Side-chain replacements in a nanobody directed at Savagea TsaB

The target is TsaB from Savagea, the dimerization subunit of the tRNA threonylcarbamoyltransferase complex. The site is a largely helical surface that mixes hydrophobic side chains with small polar ones. All structures and binding outcomes here are computational estimates, and none has been measured.

Target sequence: MIWLGIETSSMPLSIAVMRDEEVLVELNEAMHITHSQRAMSAIDEVCRLAQIQPKEIEAIAVSEGPGSYTGVRIGVTLAKTLAWTLNIPLVGVSSLQVLARNTMYADGIVFSYIDARRGAVYGGAFHIQAGEVISPVLEEQHLSMEQCIQQIQSYSQELKIFTVSASDAFDEVLREAFGERFYPVEKVFSVPRASQVIRLAQEKMSTTSVHTFVPEYLRMTEAETNWLKEQKSNE

Starting nanobody sequence: QVQLQESGGGLVQAGGSLRLSCAASGNTDDIFYMGWYRQAPGKEREFVAGIVGSITKYADSVKGRFTISRDNAKNTVYLQMNSLKPEDTAVYYCAALAFGEEDDYWGQGTQVTVSS

Predicted complex (target, then binder):
């Protein structure tokens, strides 16, 4: 099954094509670019390099946020329109889970977060051992960094805490809270990747539905509009 | 802001052909979807054809008879309508979706009348 992955929820752009679990081509651009113009040309380029035509795509995976209002909207709107046009399934995944997958072979707590400003984050955390999720530690939510720390500490006082984020604004607070348990992941491992968007989507495939045409493709749903407007106010 | 202007409508006999055009102007760089819709008197507006990049979609009632195409250099989308039937009589509207906008854009429509 040929999958297209779209990740535009933050400043980096990532587009990937996979056949089953094999990455054919993954494009990552971390430079400041206009996602709207680059996203379509990046999809065409990835398909060309993978030696497939866009009509051969059989499923689409998209990062649905949290993240930048404009970035999430571009990715989600494009993914919905492509999926409807191709008449194929679409699977949305959390951008926090996408980040966390870059460190899934760490033993300990993987804490991924996105700076939501004013001391708040979008955060989520998992206890991982031997490449497997043992338990959720922090449900994905918007909360203060202090509340993130409290919930992680109530889960364990001993496990290593691997933090995954493009932001280092909380490193001092996190180091103070976790001490020797604090392991900030290198920034090269904090870039969201469209191949991980696809892998998450493949695990979630059984719960996915394709939106019906016309009214939905001409307008965003009320829930998506409200969620995206909330993201825009936090930028 | 995007403005859409349809052209190419008219009266044609059953079995004939028409080519509709929709020219986009204004801030067109962020347009990623364009499509054709139609509304017959007393009926709801319905999807006819759409295009995203090189990917096209058609309503079942027009497959094999209508072809959508796009000229990116002119910011224009076309609808080639062949083997026209009286049931194709409607006002045809062009629509576009652009990144960074909350609403879709619509043209004013062009009348297509197919006589038996």
């Amino acid at each position: 099954m040929i999958w297209l992955g779209i990740e535009t929820s933050s400043m980096p752009l990532s587009i990937a094509v996979m056949r089953d679990e094999e990455v054919l081509v993954e494009l990552n651009e971390a430079m400041h670019i206009t996602h709207s113009q680059r996203a379509m040309s990046a999809i065409d380029e990835v398909c060309r390099l993978a030696q497939i035509q866009p009509k051969e795509i059989e499923a689409i995976a998209v990062s649905e946020g949290p993240g930048s209002y404009t970035g999430v909207r571009i990715g989600v709107t494009l993914a919905k329109t492509l999926a409807w046009t191709l008449n194929i399934p679409l699977v949305g995944v959390s951008s926090l889970q996408v980040l966390a997958r870059n460190t899934m072979y760490a033993d300990g707590i993987v804490f991924s977060y996105i700076d939501a400003r004013r001391g708040a984050v979008y955060g989520g955390a998992f206890h991982i051992q031997a490449g497997e999720v043992i338990s959720p530690v922090l449900e994905e939510q918007h909360l203060s960094m202090e509340q993130c720390i409290q919930q992680i500490q109530s889960y364990s006082q001993e496990l290593k805490i691997f933090t995954v984020s493009a932001s280092d604004a909380f490193d001092e607070v996190l180091r103070e809270a976790f001490g020797e348990r604090f392991y900030p992941v290198e920034k090269v491992f904090s870039v969201p990747r469209a191949s991980q968007v696809i892998r998450l989507a493949q695990e979630k495939m059984s719960t996915t539905s394709v939106h019906t045409f016309v009214p939905e493709y001409l307008r965003m749903t009320e829930a998506e509009t409200n969620w995206l407007k909330e993201q825009k106010s936090n930028e | 802001q995007v403005q859409l202007q349809e052209s190419g409508g008219g009266l044609v006999q059953a079995g004939g052909s028409l080519r509709l055009s929709c020219a986009a102007s204004g801030n067109t760089d962020d347009i990623f979807y364009m499509g054709w819709y139609r509304q017959a008197p007393g009926k709801e507006r319905e999807f006819v054809a759409g295009i995203v990049g090189s990917i096209t979609k058609y309503a079942d009632s027009v497959k094999g008879r209508f072809t959508i195409s796009r000229d990116n250099a002119k910011n224009t989308v076309y609808l080639q309508m062949n083997s026209l039937k009286p049931e194709d009589t409607a006002v045809y509207y062009c629509a576009a979706l652009a990144f960074g906008e909350e609403d879709d854009y619509w043209g004013q429509g062009t009348q297509v009348t197919v006589s038996s």

Residues are numbered sequentially along each chain, without an antibody numbering scheme. Each design is built from, and compared with, the parent sequence, meaning the best one so far. All replacements are in the nanobody.

The first design, F99K, replaces a CDR3 phenylalanine that rests against target S36, I74 and L78. Of the two sequences, the parent is predicted to be by far the better binder. The variant cannot be placed reliably on the target. A likely reason is that lysine brings a charge, costly to bury, to a mostly hydrophobic patch.

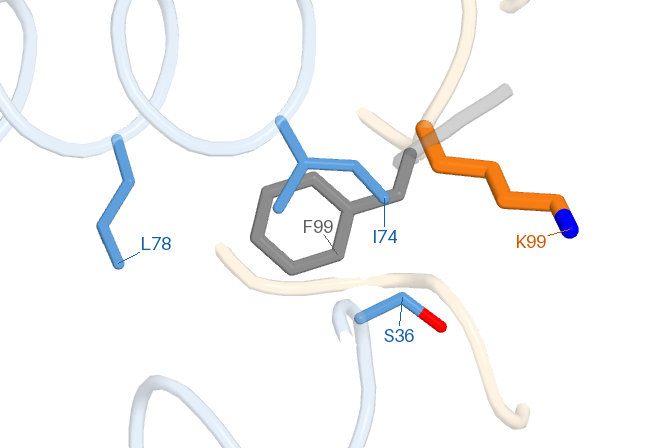
F99K is overlaid on the parent pose beside target S36, I74 and L78, with the old side chain gray, the new one orange and target residues blue. In every panel, a dashed line is a polar contact in that particular model; the text follows the consensus of the predictions, so the two can differ.

F32S alters a CDR1 residue that lies on target T77, L78 and T81. Predicted engagement with the target falls sharply, and no dependable pose emerges. Removing the ring may cost nonpolar contact that this parent relies on, although without a pose the cause is uncertain.

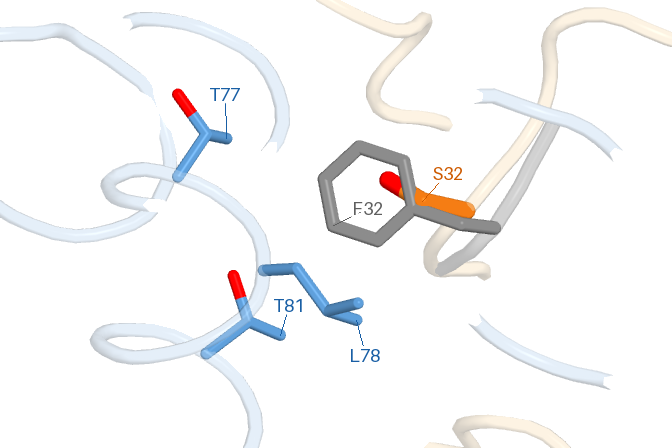
F32S is overlaid on the parent pose with target T77, L78 and T81.

D30Y replaces a CDR1 aspartate that hydrogen-bonds to target S36. The nanobody carrying it outperforms the parent in predicted binding and becomes the new parent sequence. Tyrosine packs against S36 in place of the hydrogen bond. A broad, uncharged side chain may suit this spot because it covers surface without the cost of stripping water from a carboxylate.

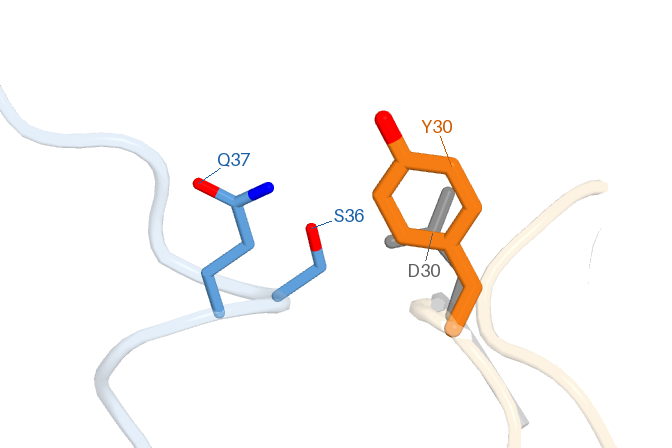
D30Y is shown with target S36 and Q37.

F32G removes the side chain at position 32, which in this parent touches target T77 and T81. The computed result looks essentially even, and the parent is kept. Glycine makes no lasting contact, but nanobody V52 now reaches T81 and F99 reaches T77 and T81, so neighbors appear to compensate. The contacts do not explain why glycine is tolerated when serine was not, though the two were tried in different parents.

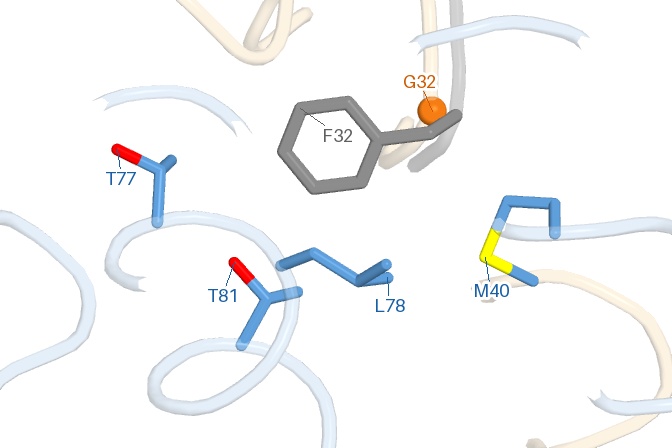
F32G is shown with target M40, T77, L78 and T81.

K57S shortens a CDR2 lysine that hydrogen-bonds to the backbone of target W84 and lies along W84 and T85. The replacement greatly weakens predicted affinity, and the model finds no convincing placement. Serine is probably too short both to reach that backbone and to supply the packing of lysine's hydrocarbon stem.

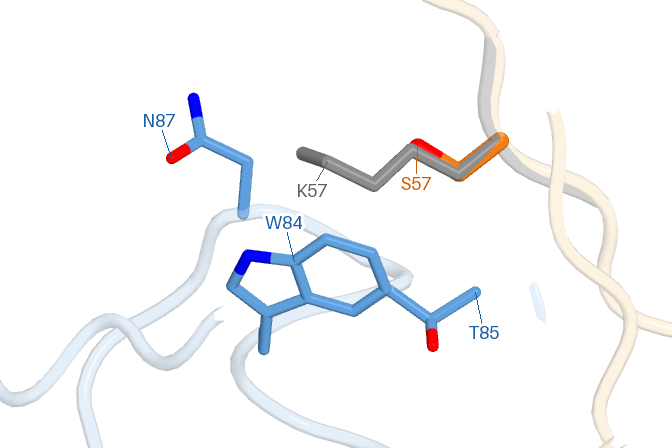
K57S is overlaid on the parent pose with target W84, T85 and N87.

L97M changes a CDR3 leucine in contact with target L218. The predicted change in binding is negligible, so the parent stays. Methionine meets the same residue, as might be expected of a nonpolar side chain of similar size.

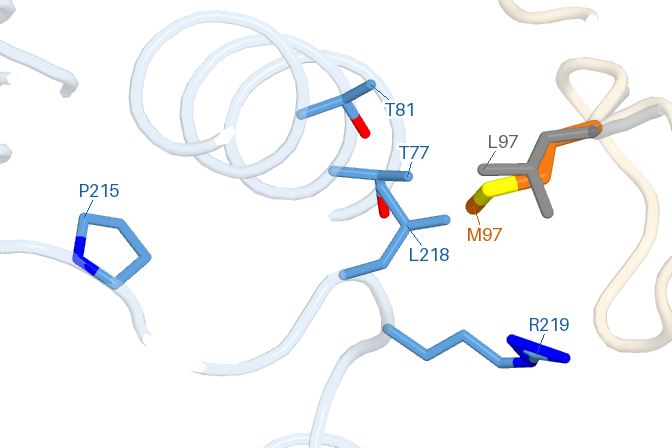
L97M is shown with target T77, T81, P215, L218 and R219.

F32S+V52I+F99Y alters all three CDRs. In the parent, F32 touches target T77 and T81, V52 touches M40 and L82, and F99 touches S36, I74 and L78. The prediction favors the parent by a wide margin, and the variant has no reliable pose. F32S is a suspect given its earlier result, but the larger isoleucine or the added tyrosine hydroxyl could also interfere.

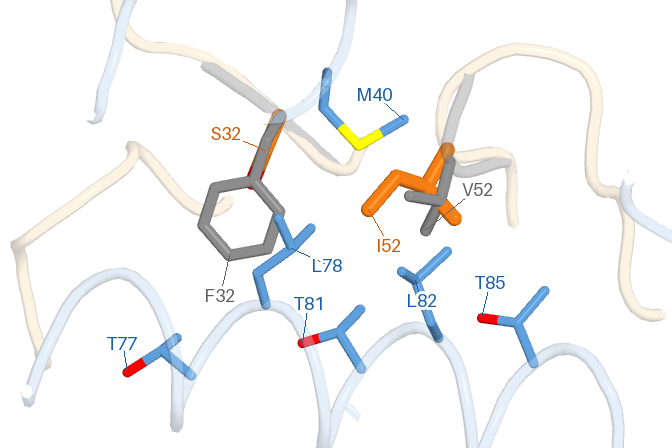
V52I and F32S are overlaid on the parent pose with target M40, T77, L78, T81, L82 and T85.

F32L+E102D+D104L combines a CDR1 replacement with two in CDR3. Beforehand, F32 sits on target T77 and T81, E102 only grazes R73, and D104 has no consistent partner. Modelled engagement strengthens, and all three replacements pass into the parent sequence. The pose shifts, with L32 contacting target M40, T77, L78 and T81, D102 brushing Y217, and L104 brushing Y217 and L218. Leucine may fit the helical surface more closely at 32, and a nonpolar residue at 104 may suit its hydrophobic neighbors, but the individual contributions cannot be separated.

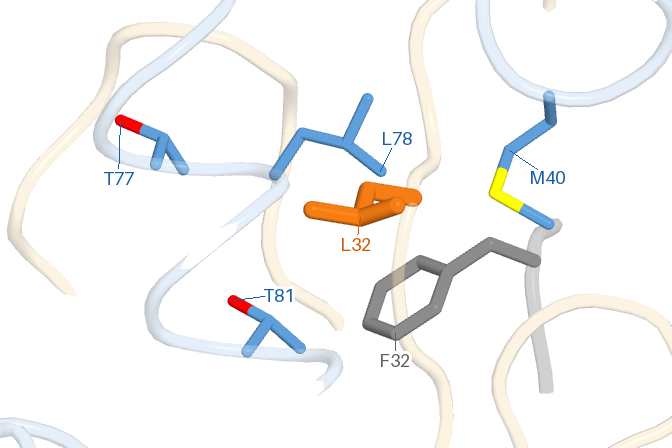
F32L is shown with target M40, T77, L78 and T81.

L32I+A98Q+L104Y revisits two of those positions. In the parent, L32 contacts target M40, T77, L78 and T81, while A98 lightly touches T77 and L104 lightly touches Y217 and L218. This variant underperforms the parent in predicted binding and is set aside. I32 retains only L78, Q98 still skims T77, and Y104 skims only L218. Nanobody Y33 also loses target L218, and L97 loses Y217. Isoleucine's branching near the backbone may fit poorly, though either accompanying replacement could be responsible.

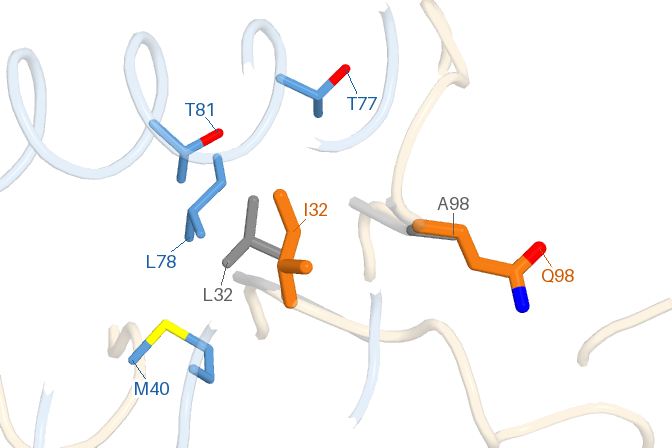
L32I and A98Q are shown with target M40, T77, L78 and T81.

D103A removes a CDR3 aspartate that forms a salt bridge with target K232. In the prediction it looks like neither a gain nor a loss, and D103 is retained. Alanine makes only slight contact with target Y217, and nanobody L32 loses M40. The salt bridge seems to contribute little, perhaps because K232 lies near the chain end, where water could compete for both charges.

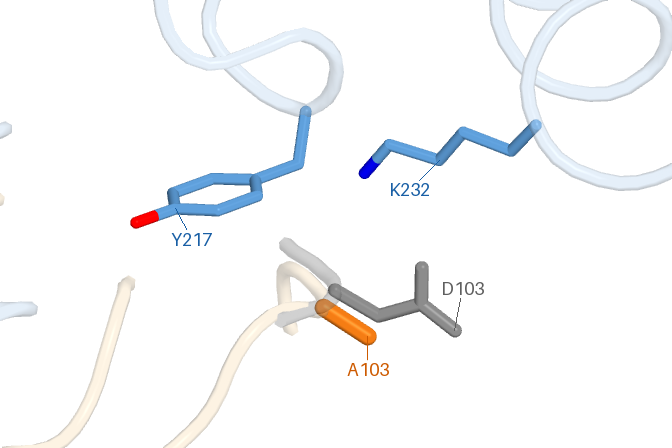
D103A is shown with target Y217 and K232.

G100F adds a ring at a CDR3 glycine whose backbone hydrogen-bonds to target R73. It leaves predicted affinity about where it was and is not carried forward. The hydrogen bond persists, and the ring settles against target T70 and I74. The extra packing may be offset by the loss of glycine's backbone freedom, but the contacts alone do not account for the result.

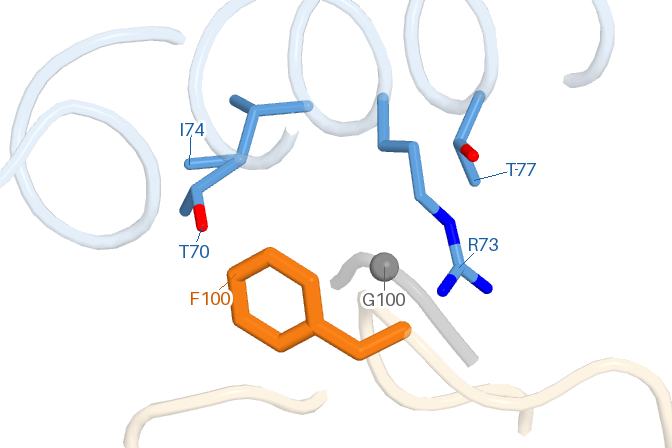
G100F is shown with target T70, R73, I74 and T77.

L97Y replaces a leucine that, in the current pose, lies against target T77 and Y217. The computed change is an increase in binding, and this design becomes the parent sequence. Tyrosine keeps both partners. Nanobody Y33 gains contact with target Y217 and the E101 backbone hydrogen-bonds to R73, while L32 loses M40 and T77 and V52 loses M40. The ring may offer Y217 a broader face than leucine or methionine can, although the surrounding adjustments could matter as much.

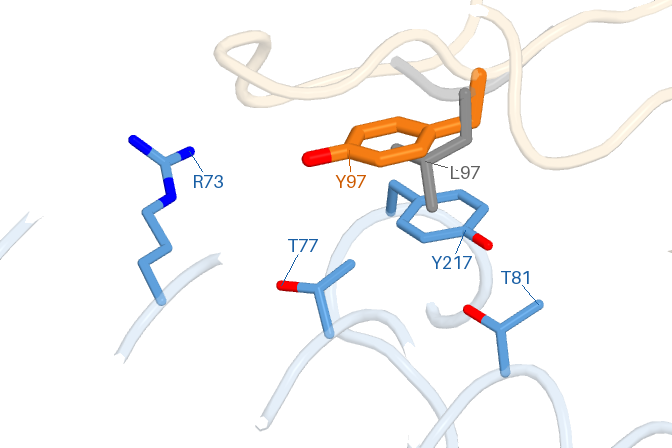
L97Y is shown with target R73, T77, T81 and Y217.

Y33W+Y97L+F99I replaces three aromatic residues. Parent Y33 in CDR1 contacts target T81, W84 and Y217, Y97 contacts T77 and Y217, and F99 contacts S36, I74, T77 and L78. Of the two sequences, the parent is expected to bind better. W33 trades Y217 for L218, L97 loses T77, and I99 loses L78. Nanobody L32 and V52 pick up contacts with target threonines, but Y30 loses Q37, L104 loses L218, and the hydrogen bond from E101 to R73 disappears. Undoing L97Y plausibly contributes, while the effect of tryptophan remains unresolved.

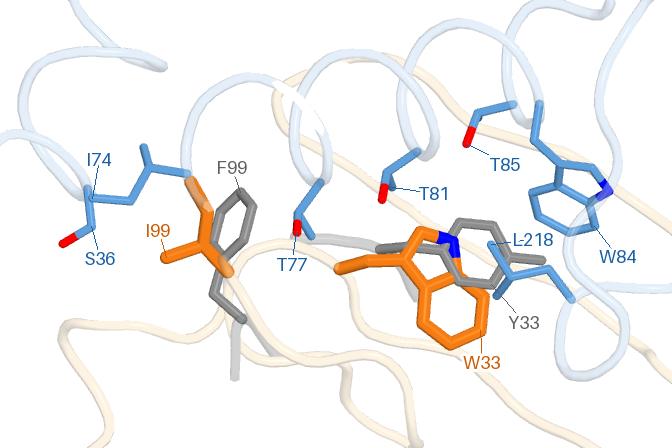
Y33W and F99I are shown with target S36, I74, T77, T81, W84, T85 and L218.

F99I alone replaces the ring that spans target S36, I74, T77 and L78. Predicted engagement declines, and the parent stands. Isoleucine keeps S36 and I74 but misses T77 and L78, and new contacts from nanobody L32 to target M40 and from the G100 backbone to R73 do not make up the difference. Hydrophobicity alone therefore seems insufficient here, and this replacement may explain part of the preceding result.

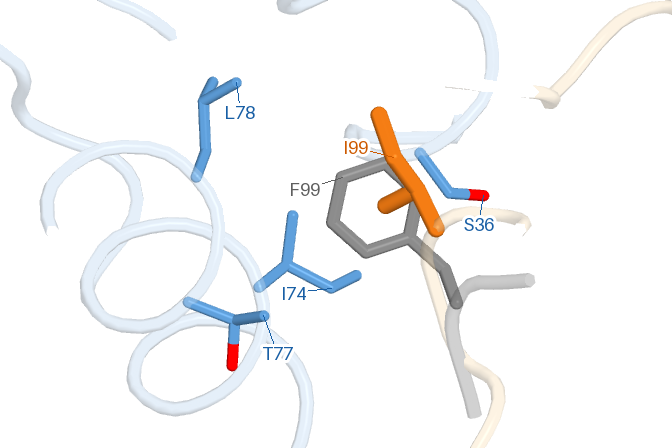
F99I is shown with target S36, I74, T77 and L78.

S54L+I55F+K57Y enlarges three CDR2 residues. In the parent, S54 grazes target P54, I55 nestles against P54, T85 and L86, and K57 packs along W84 and T85 while hydrogen-bonding to the W84 backbone. The variant falls far short of the parent in predicted binding and yields no trustworthy pose. Crowding is one possible cause, and losing the lysine, as in K57S, is another.

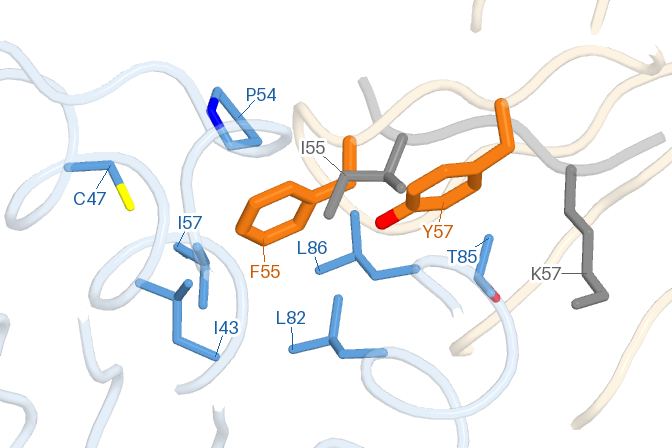
I55F and K57Y are overlaid on the parent pose with target I43, C47, P54, I57, L82, T85 and L86.

The best design overall is D30Y+F32L+L97Y+E102D+D104L. It is predicted to bind far better than the starting nanobody, and its interface is modelled with confidence.

Final nanobody sequence: QVQLQESGGGLVQAGGSLRLSCAASGNTDYILYMGWYRQAPGKEREFVAGIVGSITKYADSVKGRFTISRDNAKNTVYLQMNSLKPEDTAVYYCAAYAFGEDDLYWGQGTQVTVSS

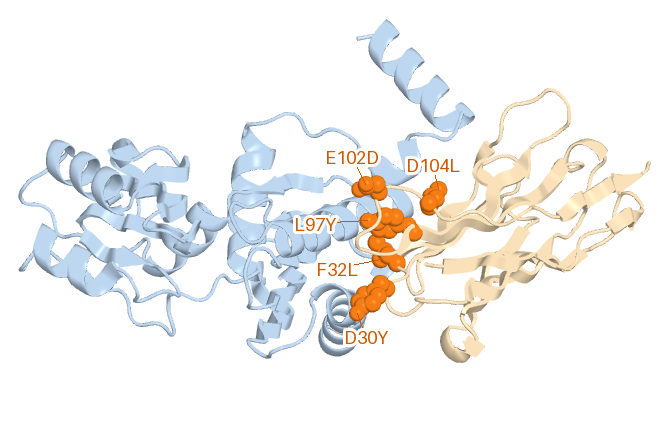
The final complex is shown with the target pale blue, the nanobody pale orange and side chains that differ from the start as orange spheres.

For this target, the predictions favor broad nonpolar coverage of the helices, supported by a few polar links. The clearest preferences are phenylalanine at nanobody position 99, across target S36, I74, T77 and L78, and lysine at 57, reaching the W84 backbone. Tyrosine is favored at 30, against target S36 and Q37, and at 97, against T77 and Y217. Leucine at 32, on target L78 and T81, and at 104, on Y217 and L218, belongs to a favorable combination with D102, which forms a salt bridge with R73 in the final model.

The rest of the interface comes from residues never varied alone. Nanobody Y33 and framework F47 meet target W84, V52 meets L82, I55 meets P54, T85 and L86, framework Y37 meets T221, and the E101 backbone binds R73. Positions 100 and 103 tolerate the replacements tried without predicted benefit. The predictions argue against lysine or isoleucine at 99, serine at 32 or 57, and enlarging 54, 55 and 57 together.